# Design review: a nanobody against a bacterial NIPSNAP domain protein

The starting design was a 113-residue nanobody (VHH) modelled against a bacterial NIPSNAP domain-containing protein. Its CDR1 and CDR2 loops lay mainly on a helical face of the target, while CDR3 reached from those helices to the neighbouring strands.

Target sequence, possibly one domain of the protein: MKAKVVEKVKFAPGKWKEAGALMKNFMEMAQKQGFPPVKIYGFISGGDVVQTLNFVTDWDSLGNMETVMDKMFSDPRMLEMMEKWSNVVESHEVSILKELSPEELGM

Starting nanobody: QVQLQESGGGLVQPGGSLRLSCAASGTIGSNYLVGWYRQAPGKERELVASIARLGGTLYAESVEGRFTISRDNVKNTLYLQMNSLKPEDTAMYYCRDLYTFSWGQGTQVTVSS

This is the structural model for those sequences.
């Protein structure tokens, strides 16, 4: 089953520059570990347009995603970076979405 | 938004055992990386052990071989089996979702003779 993961991150006030450096390191490690390309979205309206970003990844299956994440989360260097990340974010929310067909909705 | 509730702490003699439990709320997909931290009085919180959804684990050097982390993805529950407990294991133990950075309330473990 294909999945779209949306991670909504609100950064702590005054931490934007430090967060930027960490994001660069995260994206480099994630690419090497088999993550699909990450798309980054800001809010124009309808959400918190200040210091909030959405990180979006598209996965071919939940099983592949879980396997890749297990490998990444077993790396002590990744855990160290995640601890640093926790100091620069105010909140981190994760949504995992499935695309629905019109037939699934009774269309 | 993950809600975490620890249980199983208590007073135990050196060399004894305890099993901590953490009930996690939320969907099965929201608990990809979970773990246990501890904080002794006057010290910083430290990672004790973590476990990924498919069972990949990491342990702090000070507890490796004595503590075992496990998870039940059906019950959405995280466990820490603590064997051969020492006075230096005395701390408040916290369950944490390391992906969303959510913390539990903590459960006290006291190891004294």
């Amino acid at each position: 089953m294909k999945a779209k993961v949306v991670e909504k991150v609100k950064f702590a006030p005054g931490k934007w520059k430090e967060a930027g450096a960490l994001m660069k390191n995260f994206m480099e490690m994630a690419q090497k570990q088999g993550f699909p390309p990450v798309k980054i979205y800001g809010f124009i309206s309808g959400g918190d347009v200040v210091q909030t970003l959405n990180f979006v990844t598209d996965w071919d299956s939940l099983g592949n995603m879980e396997t890749v994440m297990d490998k990444m989360f077993s790396d002590p260097r990744m855990l160290e970076m995640m601890e640093k990340w926790s100091n620069v974010v105010e909140s981190h929310e994760v949504s995992i979405l499935k695309e629905l067909s019109p037939e699934e909705l009774g269309m | 938004q993950v809600q975490l509730q620890e249980s199983g702490g208590g007073l135990v003699q050196p060399g004894g055992s305890l099993r901590l439990s953490c009930a996690a709320s939320g969907t099965i997909g929201s608990n990809y990386l979970v773990g246990w931290y501890r904080q002794a009085p006057g010290k910083e919180r430290e990672l004790v052990a973590s476990i990924a959804r498919l069972g990949g684990t990491l342990y702090a050097e000070s507890v490796e071989g004595r503590f075992t982390i496990s998870r039940d993805n059906v019950k959405n529950t995280l466990y820490l089996q603590m064997n051969s407990l020492k006075p230096e294991d005395t701390a408040m133990y916290y369950c944490r979702d390391l992906y969303t950075f959510s913390w539990g309330q903590g459960t006290q473990v006291t190891v004294s003779s």

All structures and outcomes here were computed predictions, and none was measured. Residues are numbered sequentially along each chain, not by an antibody scheme.

In CDR1, Tyr32 and Leu33 covered largely nonpolar target surface. CDR2 gathered around the target's acidic Glu66 and Asp70, while the binder's Tyr37 and Arg96 made polar contacts with target Glu83. In CDR3, Tyr99 and Phe101 each spanned helix and strand residues. Each candidate was made from, and compared with, the best design so far.

## The aromatic contacts and their neighbours

The first candidate, Tyr32→Glu in CDR1, was predicted to destabilize the complex. The tyrosine had rested against the target's Met65, Glu66, Met69 and Ile96, and the variant could not be placed reliably. A carboxylate probably suited this site poorly, with nonpolar side chains around it and another negative charge close by.

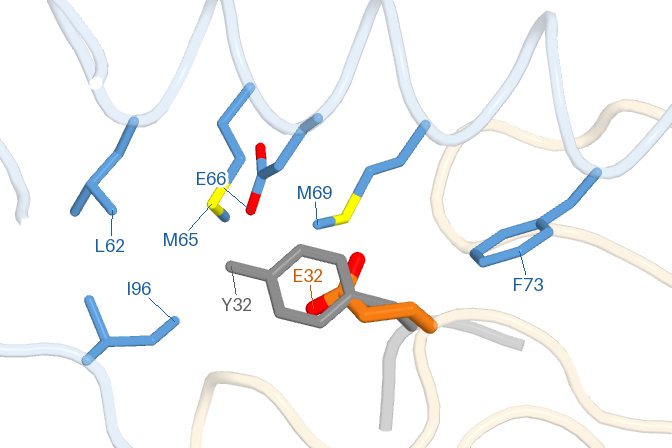
Tyr32→Glu near target Met65, Glu66, Met69 and Ile96, with the old side chain in gray, the new one in orange and target residues in blue. Here and below, any dashes link polar atoms that lie close in one sampled model; the discussion ignores those that don't recur across predictions.

Combining Tyr32→Phe, Ala52→Pro, Gly56→Glu and Tyr99→His, across all three loops, was predicted to destabilize the complex greatly. Ala52 had touched target Asp70, and Gly56 had made a backbone hydrogen bond to it. Tyr99 had hydrogen-bonded to target Glu7 while lying against Met69, Phe73 and Val94. No dependable pose emerged. Proline may have strained CDR2, or the new glutamate may have repelled Asp70, but the effects could not be separated.

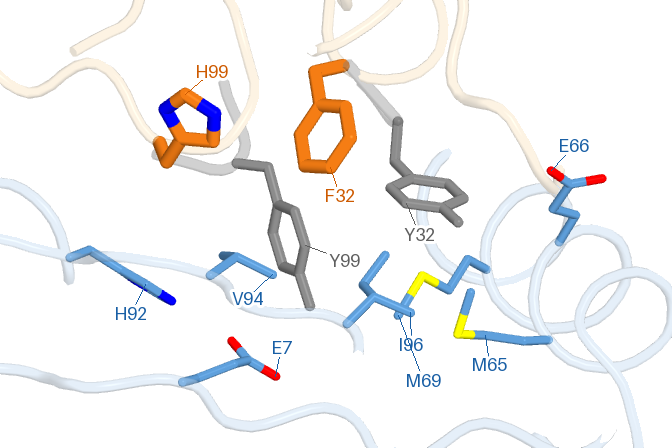
Tyr99→His and Tyr32→Phe, laid onto the earlier design's pose, near target Glu7, Glu66, Met69 and Val94.

The next candidate carried Leu54→Ile, Gly55→Leu and Leu58→Glu in CDR2 with Thr100→Arg in CDR3, and the prediction was a large destabilization. Leu54 had contacted target Glu66 and Asp70, and Gly55 had grazed the latter. Leu58 had covered target Ser74, Pro76 and Leu79, while Thr100 had met Val94. The new contacts were uncertain, though placing charges at these last two, fairly nonpolar, sites was one plausible cost.

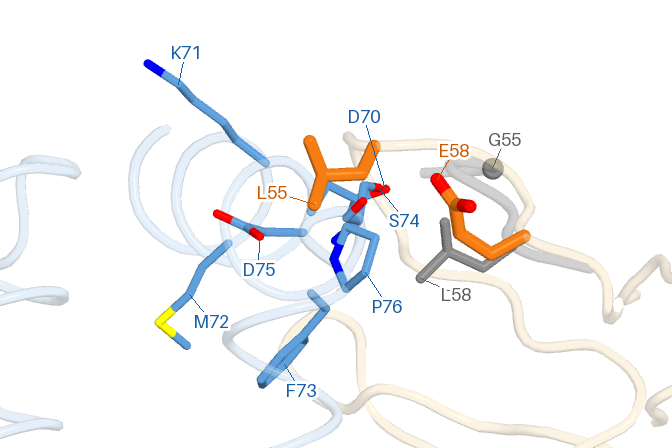
Leu58→Glu and Gly55→Leu, overlaid on the earlier pose, beside the target stretch from Asp70 to Pro76.

Together, Leu33→Ser, Leu58→Lys, Leu98→Gly and Phe101→Gly were predicted to destabilize the complex severely. Leu33 had sat on target Phe73 and Met82, and Phe101 on Trp85, Ser86, Val89 and His92. Leu98 had only brushed target Leu79 and Met82. Every substitution, including that at Leu58, replaced a hydrophobic side chain. Lost nonpolar burial was therefore a likely cause, although no trustworthy structure was available to confirm it.

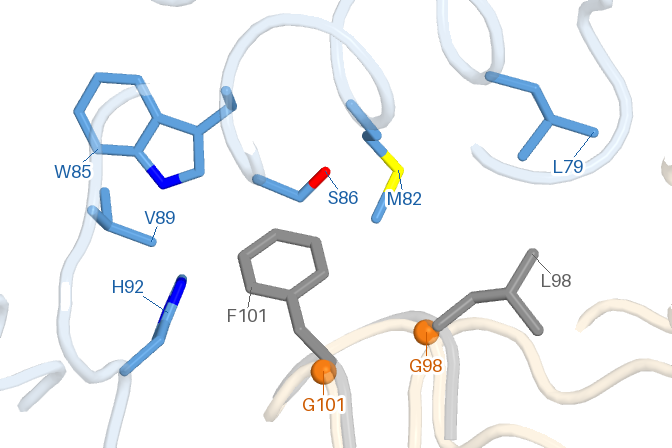
Phe101→Gly and Leu98→Gly, overlaid on the earlier pose, near target Leu79, Met82, Trp85 and His92.

On its own, Leu33→Met in CDR1 was predicted to destabilize the complex. Whether methionine kept leucine's contacts with target Phe73 and Met82 was unclear, because the binder's placement was uncertain. Both side chains are hydrophobic, so the site may have preferred the compact, branched shape to a longer, more flexible one.

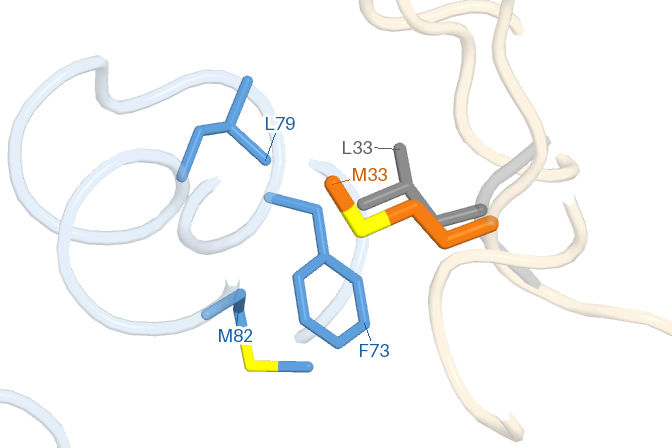
Leu33→Met beside target Phe73, Leu79 and Met82.

Tyr99→Leu in CDR3 left the predicted stability essentially unchanged, and it was not carried forward. Leucine kept the contact with target Phe73 but gave up the hydrogen bond to Glu7 and the packing against Glu7, Met69 and Val94. The contacts did not explain why these losses cost so little.

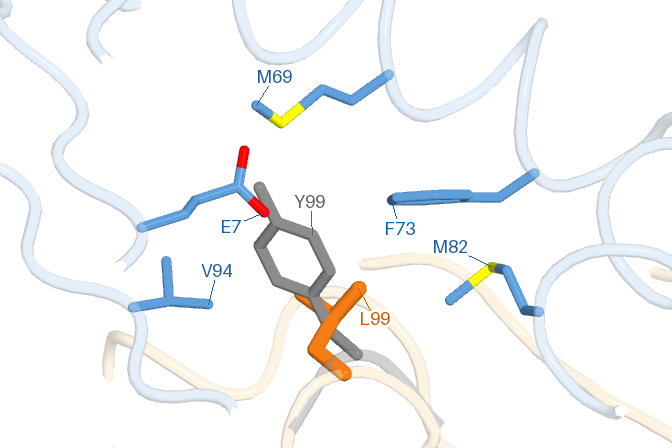
Tyr99→Leu among target Glu7, Met69, Phe73 and Val94.

A strong destabilization was predicted for Leu33→Arg in CDR1 paired with Arg53→Ile in CDR2. The first put a charge where leucine had met target Phe73 and Met82, and the second removed a salt bridge to target Glu66. Either could have hurt, and the variant had no reliable pose to examine. The starting nanobody remained the best design so far.

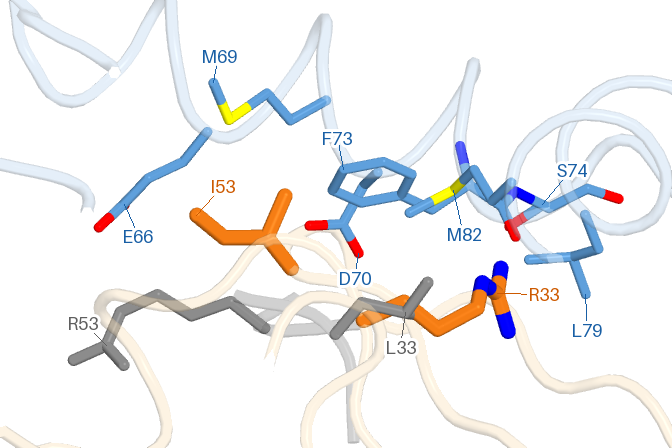
Leu33→Arg and Arg53→Ile, overlaid on the earlier pose, near target Glu66, Asp70, Phe73 and Met82.

## CDR1 and the helix bearing Glu66

Ser30→Leu in CDR1 was predicted to stabilize the complex greatly, and this candidate became the best design so far. Neither side chain held a steady contact with the target, but the neighbouring residues shifted. Tyr32 gained packing against target Asp70 and Phe73 while leaving Met65 and Ile96, and Leu33 exchanged target Met82 for Leu79. The benefit may thus have been indirect, arising from a change in how the loop was seated.

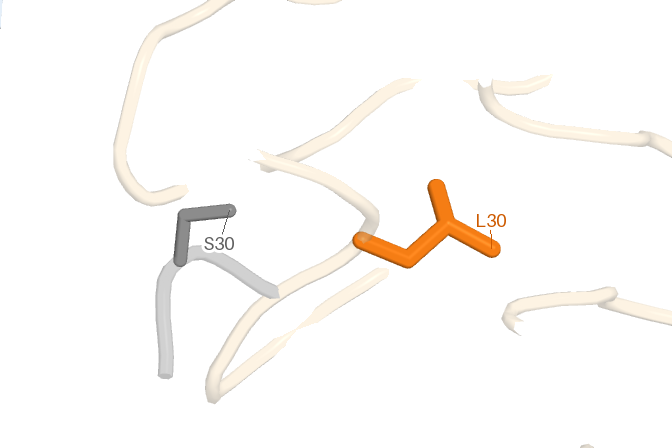
Ser30→Leu, with the old binder laid onto the new pose and no target residue near enough to draw.

On this Leu30 background, Tyr32→Trp with Tyr99→Leu was predicted to destabilize the complex sharply. Tyr32 had been hydrogen-bonded to target Glu66. Tryptophan bonded to Asp70 instead and reached back to Met65 and Ile96. Leu99 kept only target Phe73, losing contacts that included hydrogen bonds to Glu7 and His92, and the binder's Arg53 lost a salt bridge to Asp70. The earlier tolerance of Leu99 cast suspicion on the bulky tryptophan, but that result came from a different background.

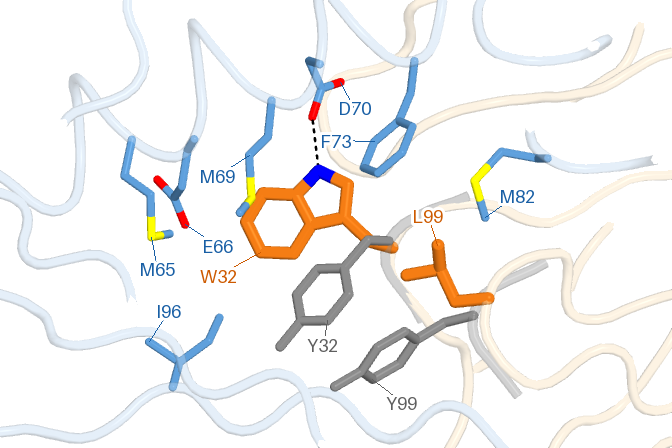
Tyr32→Trp and Tyr99→Leu, with the old binder laid onto the new pose, near target Met65, Glu66, Asp70 and Phe73.

Tyr32→Phe alone produced a large predicted destabilization. The ring stayed on target Met69 and Phe73 and picked up Met65, but it no longer contacted Glu66 or Asp70. Elsewhere, Arg53 lost its salt bridge to target Asp70, and Arg96 its hydrogen bond to target Ser86. Since only a hydroxyl had been removed, its bond to Glu66 probably helped hold this design in register.

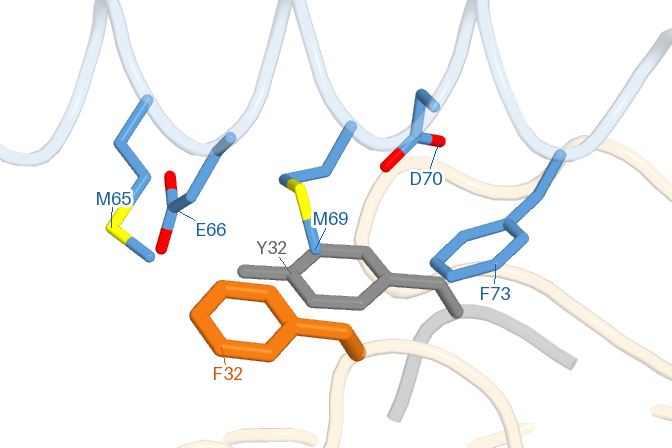
Tyr32→Phe against target Met65, Glu66, Met69, Asp70 and Phe73.

## The Asp70 edge and the CDR3 patch

In CDR2, Leu54→Arg was predicted to destabilize the complex greatly. Leucine had leaned on target Asp70, and the arginine variant could not be positioned with confidence. A nearby acid does not guarantee a salt bridge. Arginine may have lacked a suitable geometry, or been disfavored next to the binder's Arg53, which already paired with Asp70.

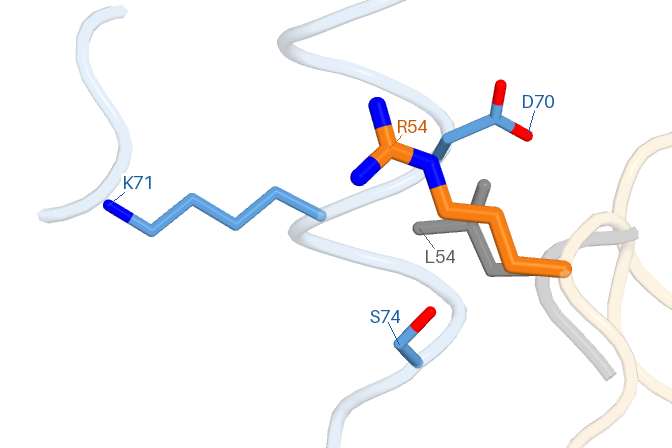
Leu54→Arg, overlaid on the earlier pose, beside target Asp70, Lys71 and Ser74.

For the candidate with Ile28→Trp, Leu33→Met, Leu54→His and Phe101→Gln, the prediction was a much less stable complex. Trp28 reached target Ile96, where isoleucine had made no lasting contact. Met33 added target Met78 to Phe73 and Leu79, and His54 gained a hydrogen bond to target Asp70. Gln101, however, kept only target Trp85 and Ser86, losing Met82 and His92. Removing that aromatic ring may have outweighed the gains, though Met33 had also been unfavorable alone in the starting design.

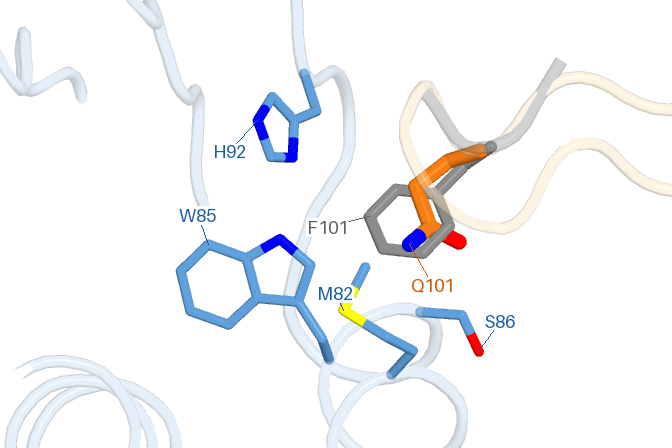
Phe101→Gln against target Met82, Trp85, Ser86 and His92.

Tyr32→Asn, joined by Tyr99→Met, Thr100→Glu and Phe101→Met in CDR3, was predicted to destabilize the complex heavily. The substitutions removed the rings that had covered target Met69, Phe73 and Trp85, along with the hydroxyls bonded to Glu66 and Glu7. They also put a charge where Thr100 had lightly touched target His92 and Val94. Lost aromatic packing was a reasonable explanation, but the pose was unresolved and no single substitution could be blamed.

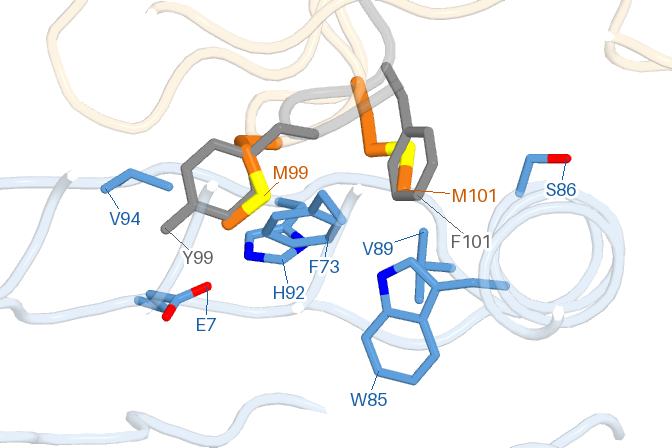
Tyr99→Met and Phe101→Met near target Glu7, Phe73, Trp85, His92 and Val94.

## CDR2 and CDR1 along the helical face

The CDR2 pair Gly56→Val and Leu58→Gln was predicted to stabilize the complex, and both joined Leu30 in the best design so far. Gly56 had no steady contact in the preceding design, whereas valine just reached target Ser74. Gln58 preserved leucine's packing against target Leu79 and added a hydrogen bond to the backbone of Pro76. A neutral amide able to do both seemed well suited here, although its contribution was not isolated from that of valine.

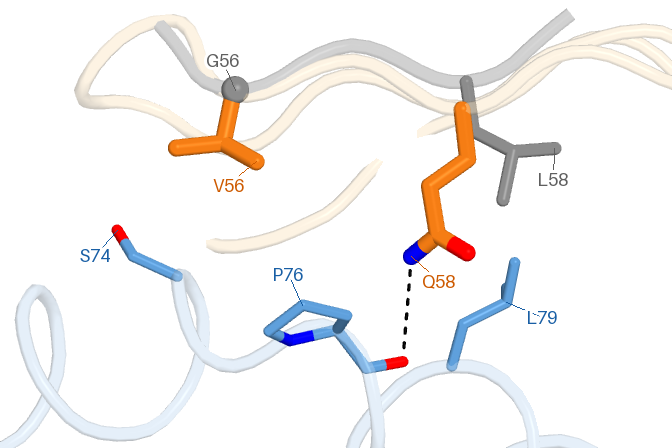
Leu58→Gln and Gly56→Val beside target Ser74, Pro76 and Leu79.

Arg53→Leu, in the same loop, was predicted to destabilize the complex strongly. Arginine had formed salt bridges with both Glu66 and Asp70 of the target, and no credible pose was found without it. Leucine cannot pair with either acid, which suggested that the positive charge mattered. The earlier candidate containing Ile53 fitted that reading.

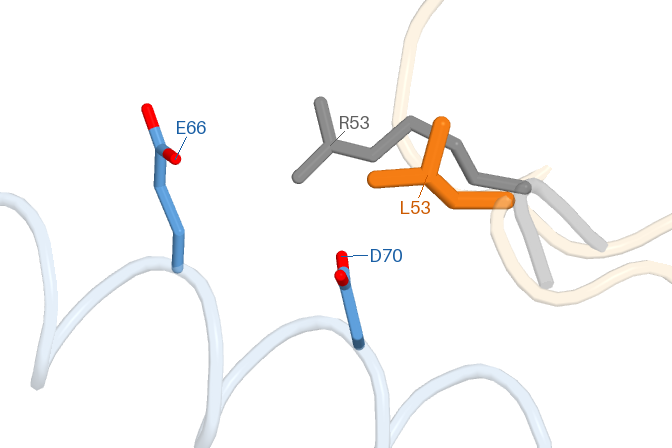
Arg53→Leu facing target Glu66 and Asp70.

Gly29→Arg, Asn31→Leu and Tyr32→Phe in CDR1, with Ala52→Ser in CDR2, were predicted to stabilize the complex, and all were kept. Where glycine had made no steady contact, Arg29 lay against target Leu62 and formed a salt bridge with Glu66. Leu31, like the asparagine before it, had no persistent partner. Phe32 lost target Glu66 but retained Met69, Asp70 and Phe73, and Ser52 turned a glancing contact with target Ser74 into a hydrogen bond. Leu30 now met target Val94 and Ile96, and Thr100 also settled on Val94. Meanwhile, Gln1 left target Glu93, Leu33 left Leu79, and Arg53 gave up its bridge to Glu66.

Because Tyr32→Phe had been so costly alone, Arg29 may have compensated by taking over Glu66. The substitutions came together, so this remained an inference.

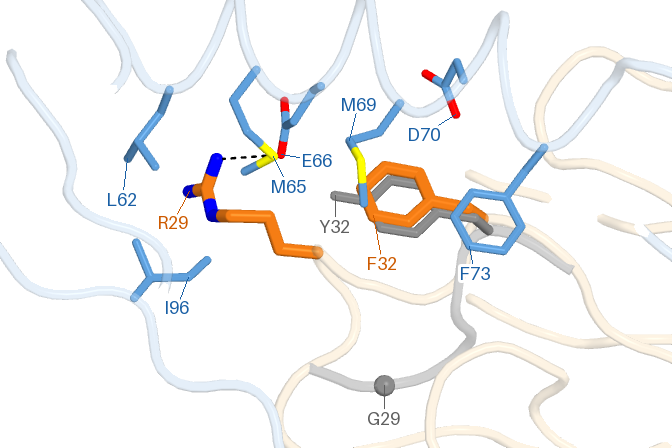
Tyr32→Phe and Gly29→Arg near target Leu62, Glu66, Met69, Asp70 and Phe73.

## The whole interface

That last candidate was the best overall. It carried Gly29→Arg, Ser30→Leu, Asn31→Leu, Tyr32→Phe, Ala52→Ser, Gly56→Val and Leu58→Gln. Its interface was modelled with confidence, and its complex was predicted to be far more stable than the starting one.

Final nanobody: QVQLQESGGGLVQPGGSLRLSCAASGTIRLLFLVGWYRQAPGKERELVASISRLGVTQYAESVEGRFTISRDNVKNTLYLQMNSLKPEDTAMYYCRDLYTFSWGQGTQVTVSS

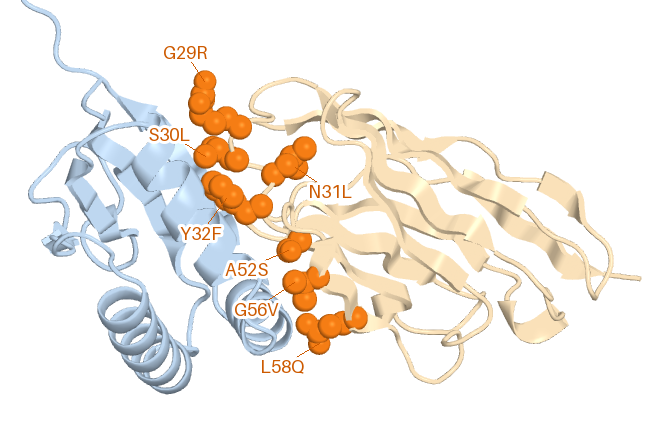
The whole final complex, with the target in pale blue, the binder in pale orange and side chains that differ from the start as orange spheres.

The predictions favored a binder that covered the target's nonpolar surface and gave its acids partners. At binder position 32, this meant a six-membered aromatic ring over target Met69 and Phe73: tyrosine, or phenylalanine in the combination where Arg29 engaged Glu66. They also favored leucine at 33 against target Phe73, and arginine at 53 with leucine at 54 against Asp70. Leucine at 30 gave the only gain traceable to a single substitution, apparently through loop seating.

Along CDR2, neutral hydrogen-bonding residues at 52 and 58 belonged to favored combinations, facing target Ser74 and the Pro76 backbone. In CDR3, every improved design kept Phe101 on target Trp85 and His92, although it was never changed alone. Tyr99 was also retained, but tolerated leucine in the starting design.

The predictions argued against an acid at 32, removing that position's hydroxyl without other changes, methionine at 33, a hydrophobic residue at 53 and arginine at 54. They also disfavored stripping several aromatic or hydrophobic contacts at once.